The target is the peptidase S24/S26A/S26B/S26C domain-containing protein from Candidatus Curtissbacteria.

Target sequence: MRLLPFSRFIVHEHSMIPAYKPGDHVLTFNWSLPRVGDVVVFMQQGKSFIKRIEKVENGEVFISGDNKKESAKFSPIDQKDIIGKVIFRY

Starting nanobody, numbered sequentially rather than by an antibody scheme: EVQLVESGGGLVQPGGSLTLSCAASGFTFSNYVMAWYRQAPGKKRELVAGVPPNGEAVYMDSVKGRFTISRDNAKNSVYLQMNSLRAEDTAVYYCAADSLSPDGPDYWGQGTLVTVSS

This is the structural model for those sequences.
């Protein structure tokens, strides 16, 4: 589990339009298990990303963006790279 | 001066219910995630539930389905409805206010004791 139960992020990408737009602030809950349909923030190579969980299999989390025009499929990510589940946008 | 004042703790039978209240003052309530934590004897303080200003509440798995957190922004108050209480729910319950700083919750109440015993 992460040290803190909540974190705040700013959306910079277009992959989650229309639900999340660049400039939106999101709040994550960091102490839940990932589930299909959750929107999560995760880290890769020092950058944070926001995507939806499509499938969880053998500790691997398969993700995609909601905006199919702007989203390529990502390689599965490790559950350990997930910061938290998005629970609030403001 | 910031204050978080918990009330509503007490002794209750297993399977019983209690409502905890937390009255807040001295800060802009609507800027904070409000949360309940608890600390049982000999254990670390743990999150129970949290509620953002205008969003869905979150719960740790151990209380999901039994406890309900809510907030009243007009009254600067947060509540914890506890149903189907069990012996393992015995703890001091703390109200906390979290501005999402890297250091965790900014403010803590003094706590209210809940004892679940036959």
């Amino acid at each position: 589990m992460r040290l803190l139960p909540f974190s705040r992020f700013i959306v910079h990408e277009h992959s989650m339009i229309p639900a999340y737009k660049p400039g939106d602030h999101v709040l994550t809950f960091n102490w839940s298990l990932p589930r299909v349909g959750d929107v999560v923030v995760f880290m890769q190579q020092g950058k944070s990303f926001i995507k939806r969980i499509e499938k969880v299999e053998n500790g691997e989390v398969f993700i995609s963006g909601d905006n199919k025009k702007e989203s390529a499929k990502f390689s599965p990510i490790d559950q350990k790279d997930i910061i938290g589940k998005v629970i609030f946008r403001y | 001066e910031v204050q978080l004042v918990e009330s509503g703790g007490g002794l209750v039978q297993p399977g019983g219910s209690l409502t905890l209240s937390c009255a807040a003052s001295g800060f802009t309530f609507s800027n904070y995630v409000m949360a309940w934590y608890r600390q049982a004897p000999g254990k670390k303080r743990e999150l129970v539930a949290g509620v953002p200003p205008n969003g869905e509440a979150v719960y740790m798995d151990s209380v999901k389905g039994r406890f309900t957190i809510s907030r009243d922004n007009a009254k600067n108050s947060v509540y914890l409805q506890m149903n189907s209480l069990r012996a393992e729910d015995t703890a001091v319950y703390y109200c906390a206010a979290d501005s999402l700083s890297p250091d965790g919750p900014d403010y803590w109440g003094q706590g209210t004791l809940v004892t679940v015993s036959s």

Every structure and outcome that follows is a computed prediction, and none has been checked at the bench.

## Step 1: S101N

We begin with S101N in the binder's CDR3 loop, where Ser101 only grazes the target's Leu4. The predicted binding call is no change. Asparagine grazes the same leucine, so we have apparently traded one small polar group for another to little effect. The parent sequence, meaning the best design so far, remains our starting nanobody.

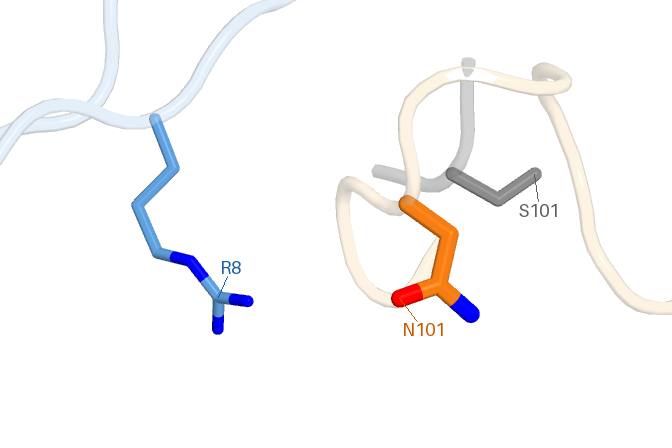
S101N is shown with target Arg8, with the old side chain in gray, the new one in orange and the target in blue. Each close-up shows one of several predicted models, with close polar atoms joined by dashes; the text counts only contacts that most of the models share.

## Step 2: D103S

Two residues along, D103S replaces an aspartate that also just brushes target Leu4. In the prediction, this mutation matches the parent sequence. Serine makes no lasting contact, and the negative charge seems to matter little in this background. We keep the aspartate.

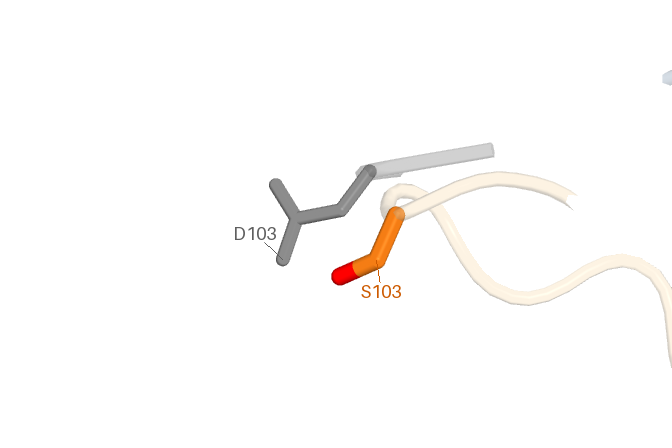
D103S is shown with no target residue near enough to draw.

## Step 3: N54W

Now to CDR2 and N54W, where binder Asn54 rests against target Phe88. Set against the parent sequence, the variant is predicted to be a weaker binder. It has no reliable modelled pose, so we cannot read its contacts. An aromatic ring beside a phenylalanine sounds attractive, but tryptophan may be too bulky here.

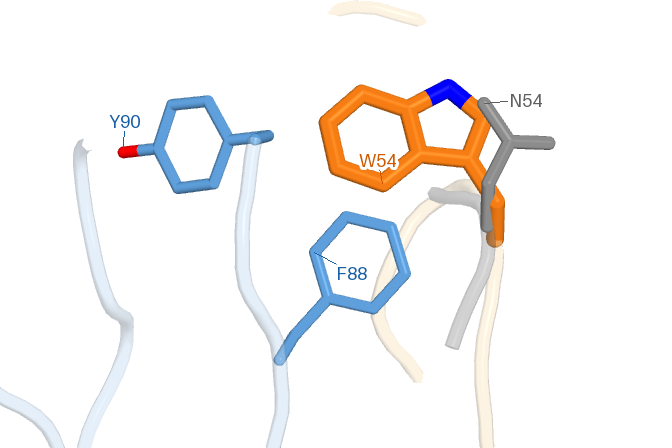
N54W appears with target Phe88 and Tyr90.

## Step 4: V58K

V58K changes a CDR2 valine that sits against the target's Phe6, Phe29 and Ile87. The computed binding call is a loss. The variant cannot be placed on the target with confidence. A likely reason is that those hydrophobic side chains offer nothing to compensate for taking lysine's charge out of water.

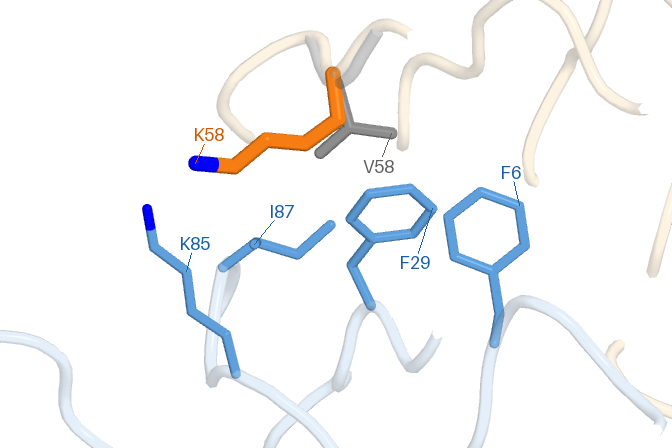
V58K is laid onto the earlier design's pose, beside target Phe6, Phe29, Lys85 and Ile87.

## Step 5: G55R/S99T

G55R/S99T alters two loops at once. Gly55 in CDR2 lightly touches target Phe88, and Ser99 in CDR3 lightly touches target Arg8. The pair is predicted to underperform the parent sequence. Again we have no trustworthy pose. CDR2 may need glycine's small size or backbone freedom, but we cannot separate the two mutations.

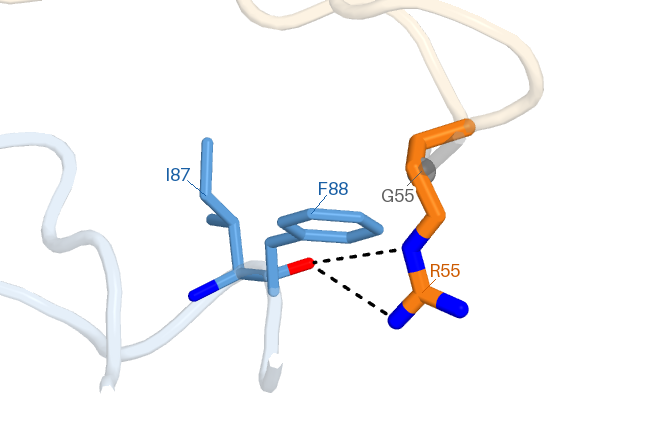
G55R is drawn with target Ile87 and Phe88.

## Step 6: D98Y/S101N

Both mutations in D98Y/S101N lie in CDR3, where Asp98 skims target Phe6 and Ser101 skims target Leu4. Compared with the parent sequence, this variant is predicted to be a far stronger binder, and we carry both mutations forward.

Binder Tyr98 now lies against target Pro5 and Phe6, while binder Asn101 hydrogen-bonds to target Arg8. Their neighbors shift too. Binder Leu100 leaves target Phe6 and gains Tyr90, and binder Pro52 and Asn54 lose their contacts with target Leu27 and Phe88, respectively.

A tyrosine ring plausibly suits proline and phenylalanine much better than a carboxylate does. Since S101N alone made no difference, D98Y looks like the main contributor, although the asparagine may help once the tyrosine is present.

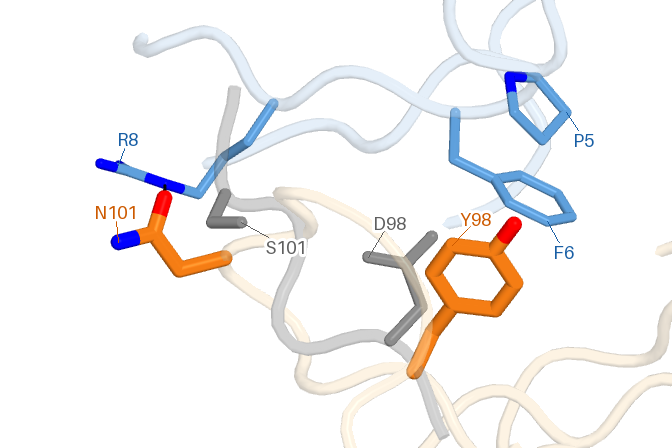
D98Y/S101N is shown with target Pro5, Phe6 and Arg8.

## Step 7: P52L

Back in CDR2, P52L replaces a proline that now rests on target Ile87 and Phe88. The predicted call for binding is a loss. Leucine keeps both partners, and binder Asn54 and Asn101 gain packing against target Phe88 and Arg8, respectively. However, a salt bridge from binder Glu56 to target Lys85 disappears. Proline's rigid ring may be holding the loop in shape, and it stays.

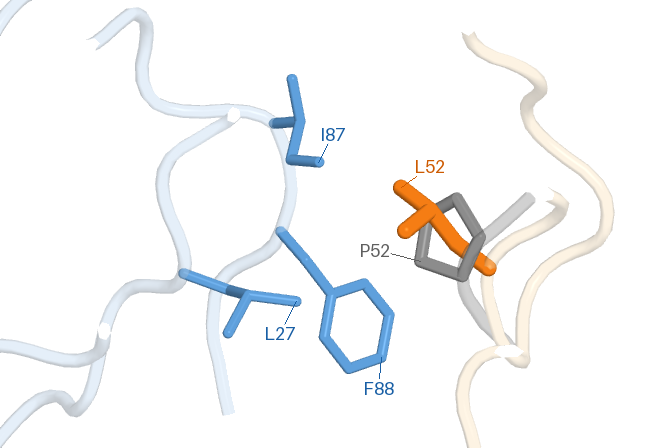
P52L appears among target Leu27, Ile87 and Phe88.

## Step 8: D103S

We meet D103S again, now with Tyr98 and Asn101 in the same loop. Binder Asp103 still only brushes target Leu4. The mutation is computed to outperform the parent sequence, so we keep it.

Serine touches Leu4 just as lightly, so the contacts do not explain the gain. Perhaps shedding a charge near a hydrophobic surface pays off only in the altered loop. Notice that this same mutation was neutral in step 2: a result belongs to its background.

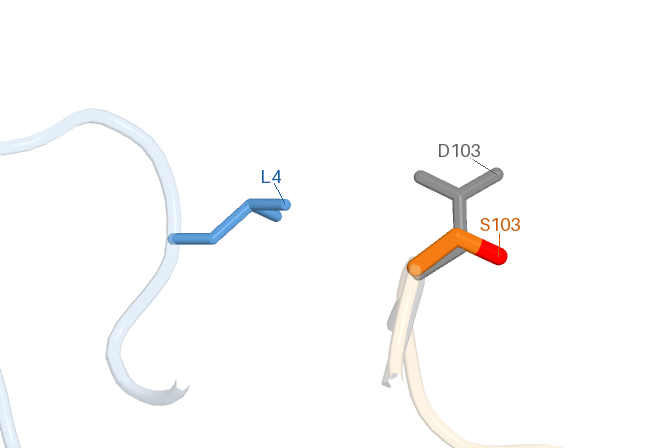
D103S is drawn beside target Leu4.

## Step 9: G55S/Y98V

Next comes G55S/Y98V. Binder Gly55 barely reaches target Ile87, while binder Tyr98 leans on target Pro5 and Phe6. Against the parent sequence, the variant is predicted to bind far more weakly.

Ser55 hydrogen-bonds to the backbone of target Ile87 and meets Phe88, but Val98 has no steady partner. Some contacts form elsewhere, while binder Glu56, Asn101 and Pro102 lose their interactions with target Lys85, Arg8 and Phe6, respectively. The missing ring is a plausible cause, though Ser55 may share the blame.

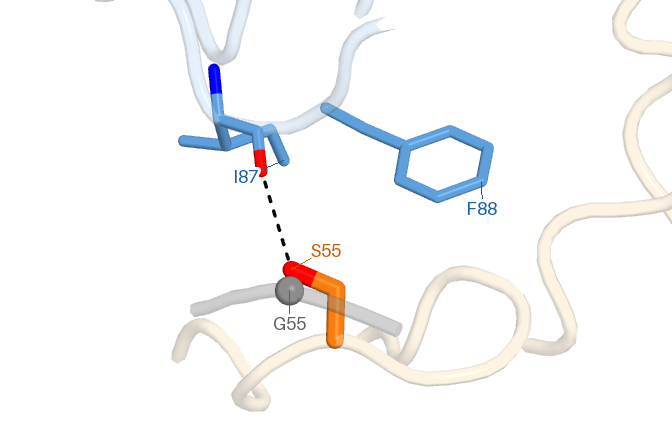
G55S is shown with target Ile87 and Phe88.

## Step 10: V33F/S103Y

V33F/S103Y introduces two aromatic rings. Val33 in CDR1 contacts target Phe6, and Ser103 in CDR3 grazes target Leu4. The modelled binding call is a large loss.

Phe33 reaches target Phe6, Leu27 and Ile87, while Tyr103 finds no stable contact. Framework Leu47 trades target Trp31 for Phe6, binder Pro52 loses target Ile87, and binder Leu100 loses its backbone hydrogen bond to target Tyr90. The added bulk may displace neighboring contacts, but either mutation could be responsible.

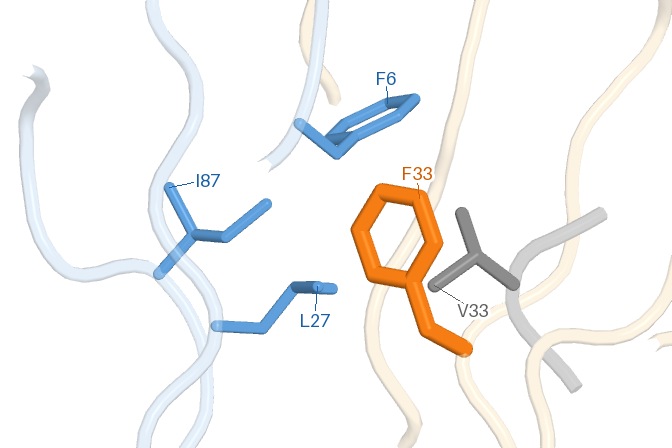
V33F appears with target Phe6, Leu27 and Ile87.

## Step 11: V33L/V58L

V33L/V58L enlarges two binder valines by one carbon each. Val33 touches target Phe6, and Val58 touches target Phe6, Phe29 and Ile87. In the prediction, the pair falls short of the parent sequence. Leu33 keeps its partner, but neither Leu58 nor binder Pro52 now packs against target Ile87. This suggests that shape matters as well as hydrophobicity, at one or both positions.

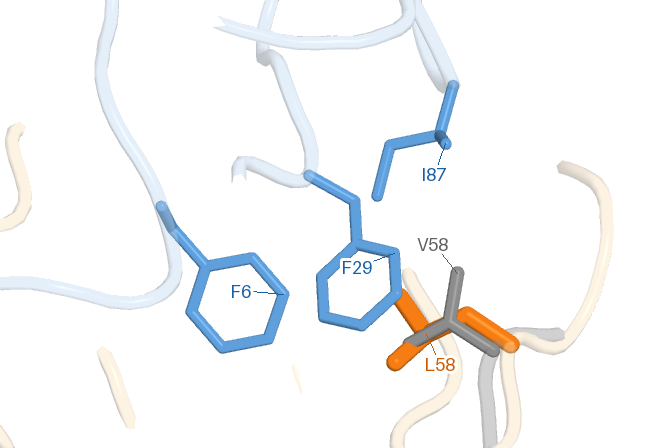
V58L is drawn with target Phe6, Phe29 and Ile87.

## Step 12: Y98A

Y98A acts alone on the CDR3 tyrosine that lies against target Pro5 and Phe6. Relative to the parent sequence, this variant is expected to be a far weaker binder. No dependable pose emerges. Taken with the aspartate and valine we have seen here, this suggests that the large ring supplies packing that smaller side chains cannot.

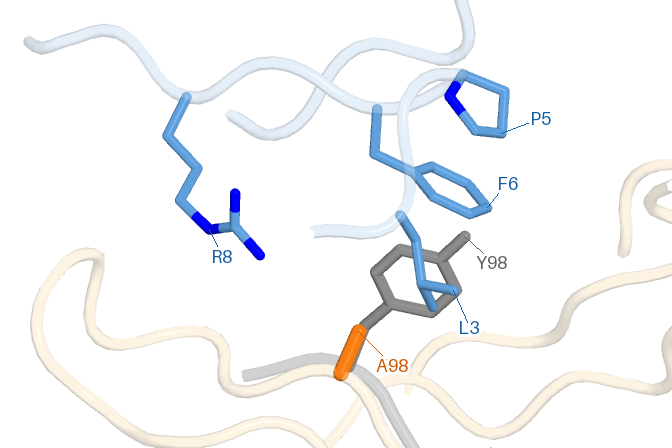
Y98A is shown with target Leu3, Pro5, Phe6 and Arg8.

## Step 13: E56R

E56R reverses a charge in CDR2, where Glu56 forms the salt bridge with target Lys85. The predicted binding call is a gain, and Arg56 joins the parent sequence.

Arginine hydrogen-bonds to the backbone of target Val86 and lies against Ile87. Nearby, binder Asn54 gains a hydrogen bond to the backbone of target Ile87 and returns to Phe88. Arginine offers a long aliphatic stem tipped with hydrogen-bond donors, and that combination seems to be worth more along this strand than the salt bridge.

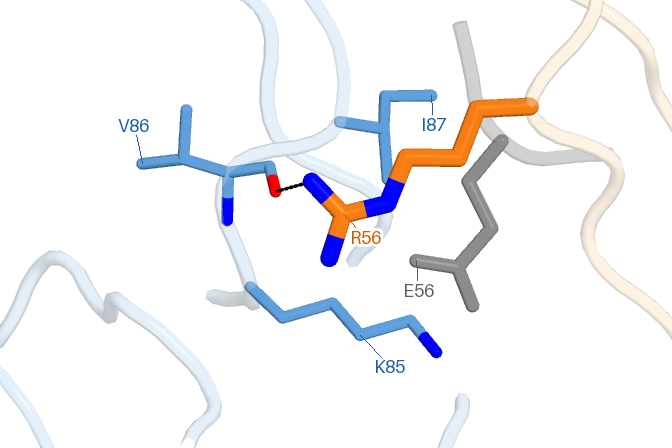
E56R appears beside target Lys85, Val86 and Ile87.

## Step 14: S103P

S103P replaces the CDR3 serine that brushes target Leu4. It is predicted to underperform the parent sequence by a wide margin. Proline does settle against Leu4, but binder Tyr98 loses target Pro5. Restricting the backbone here may pull the loop away from a more valuable contact.

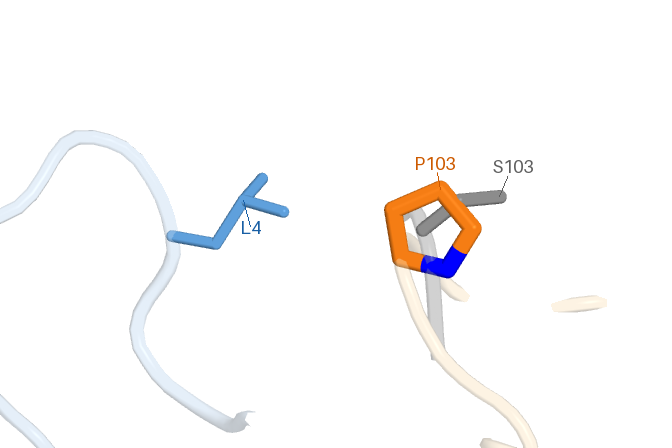
S103P is drawn with target Leu4.

## Step 15: P102L

Next door, P102L changes a binder proline that sits on target Phe6 and Leu27. Beside the parent sequence, this variant is modelled as a much weaker binder. Leucine merely grazes target Arg8, and binder Asn54 loses its hydrogen bond to target Ile87. Proline probably provides a loop shape and compact fit that leucine cannot reproduce.

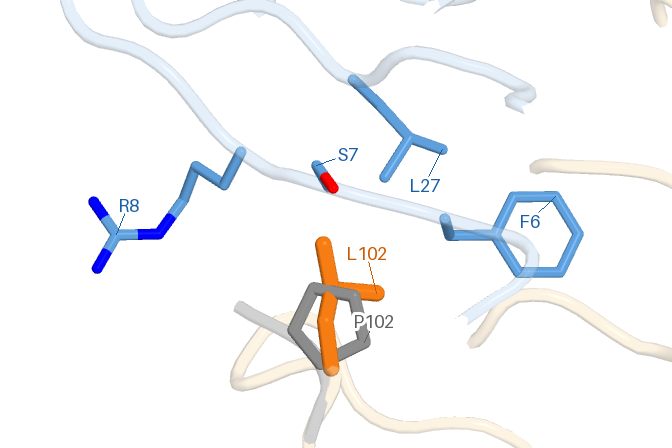
P102L is shown with target Phe6, Ser7, Arg8 and Leu27.

## Step 16: N101S/P102Y

With N101S/P102Y we stay in CDR3. Asn101 by now only skims target Arg8 and Tyr90, while Pro102 rests on target Phe6 and Leu27. The computed call for binding is a loss.

Tyr102 hydrogen-bonds to the backbone of target Arg8 and Phe9 and leans on Arg8. Binder Tyr98 also engages that arginine but leaves target Pro5, and binder Asn54 again loses its bond to target Ile87. The new bonds apparently do not repay the rearrangement, though neither mutation is isolated here.

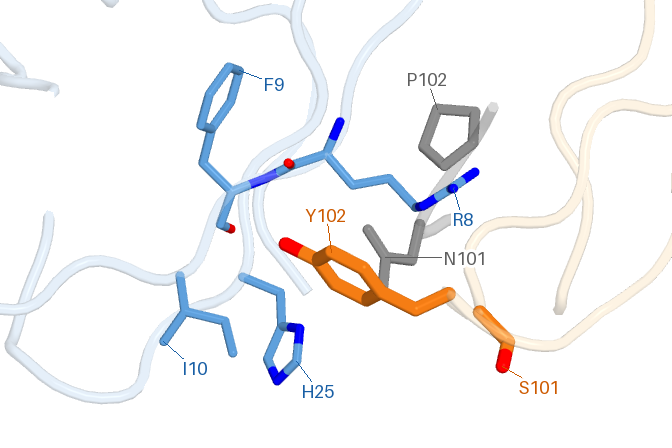
N101S/P102Y is shown with the old binder laid onto the new pose, near target Arg8, Phe9, Ile10 and His25.

## Step 17: L100Y

L100Y changes a CDR3 leucine that nestles against target Phe88 and Tyr90 and makes a backbone hydrogen bond to the latter. Its predicted standing is far below the parent sequence. Tyrosine keeps both aromatic partners and adds target Leu27, but the hydrogen bond is gone and binder Pro102 loses Leu27. The larger ring may be competing with its own loop for space.

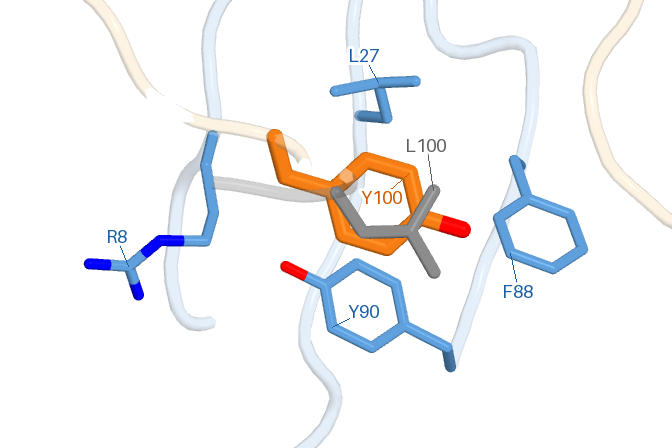
L100Y appears with target Arg8, Leu27, Phe88 and Tyr90.

## Step 18: P52Y/P102L

P52Y/P102L replaces two binder prolines: Pro52, against target Ile87 and Phe88, and Pro102, against target Phe6 and Leu27. Set against the parent sequence, the variant is predicted to be a far weaker binder.

Tyr52 keeps the old partners, adds target Phe6 and Leu27, and hydrogen-bonds to the backbone of target Thr28. Leu102 now contacts target Phe6, Ser7, Arg8 and Leu27. Yet binder Asn54 loses its bond to target Ile87, and binder Val58 and Tyr98 lose target Phe6 and Pro5, respectively. P102L was already very costly alone, so we cannot judge Tyr52, but its extra contacts bring no rescue.

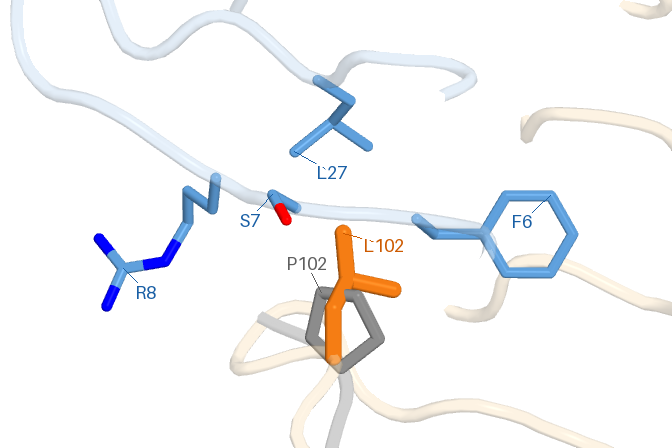
P102L is drawn among target Phe6, Ser7, Arg8 and Leu27.

## What this target wants

The best design in the series carries E56R/D98Y/S101N/D103S. It is predicted to bind far better than the start, and its interface is modelled with confidence.

Its sequence is: EVQLVESGGGLVQPGGSLTLSCAASGFTFSNYVMAWYRQAPGKKRELVAGVPPNGRAVYMDSVKGRFTISRDNAKNSVYLQMNSLRAEDTAVYYCAAYSLNPSGPDYWGQGTLVTVSS

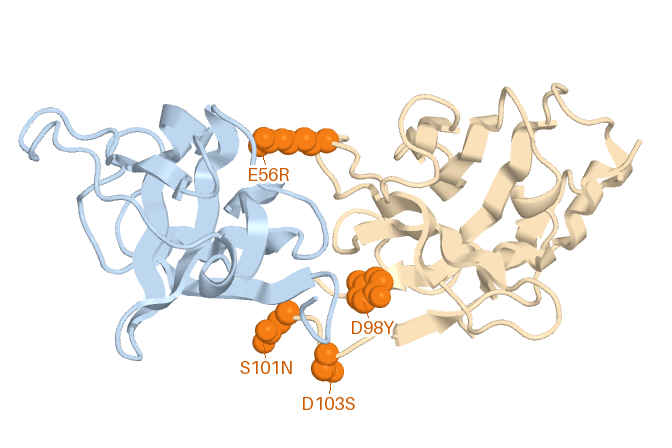
The whole final complex shows the target in pale blue, the binder in pale orange and the side chains that differ from the start as orange spheres.

The predictions favor a binder that closely fits a largely hydrophobic face. In CDR3, that means an aromatic ring at 98 against target Pro5 and Phe6, leucine at 100 against target Phe88 and Tyr90, and proline at 102 against target Phe6 and Leu27. Small, uncharged serine is preferred at 103, while Asn101 has no demonstrated benefit of its own.

In CDR2, they favor proline at 52, compact valine at 58, and Asn54 and Arg56 hydrogen-bonding to the target's backbone at Ile87 and Val86. Around this core, binder Val33 meets target Phe6, binder Pro53 meets target Phe88, and framework Leu47 and Met60 cover target Trp31.

They disfavor lysine at binder position 58, a small residue at 98, large rings at 54 or 100, replacing the prolines at 52 or 102, and adding one at 103. Larger residues at 33 and 55 also fare poorly, though we see them only in pairs. Above all, the predictions favor new contacts that leave the core packing in place, because several variants that touch more of the target locally still rank lower.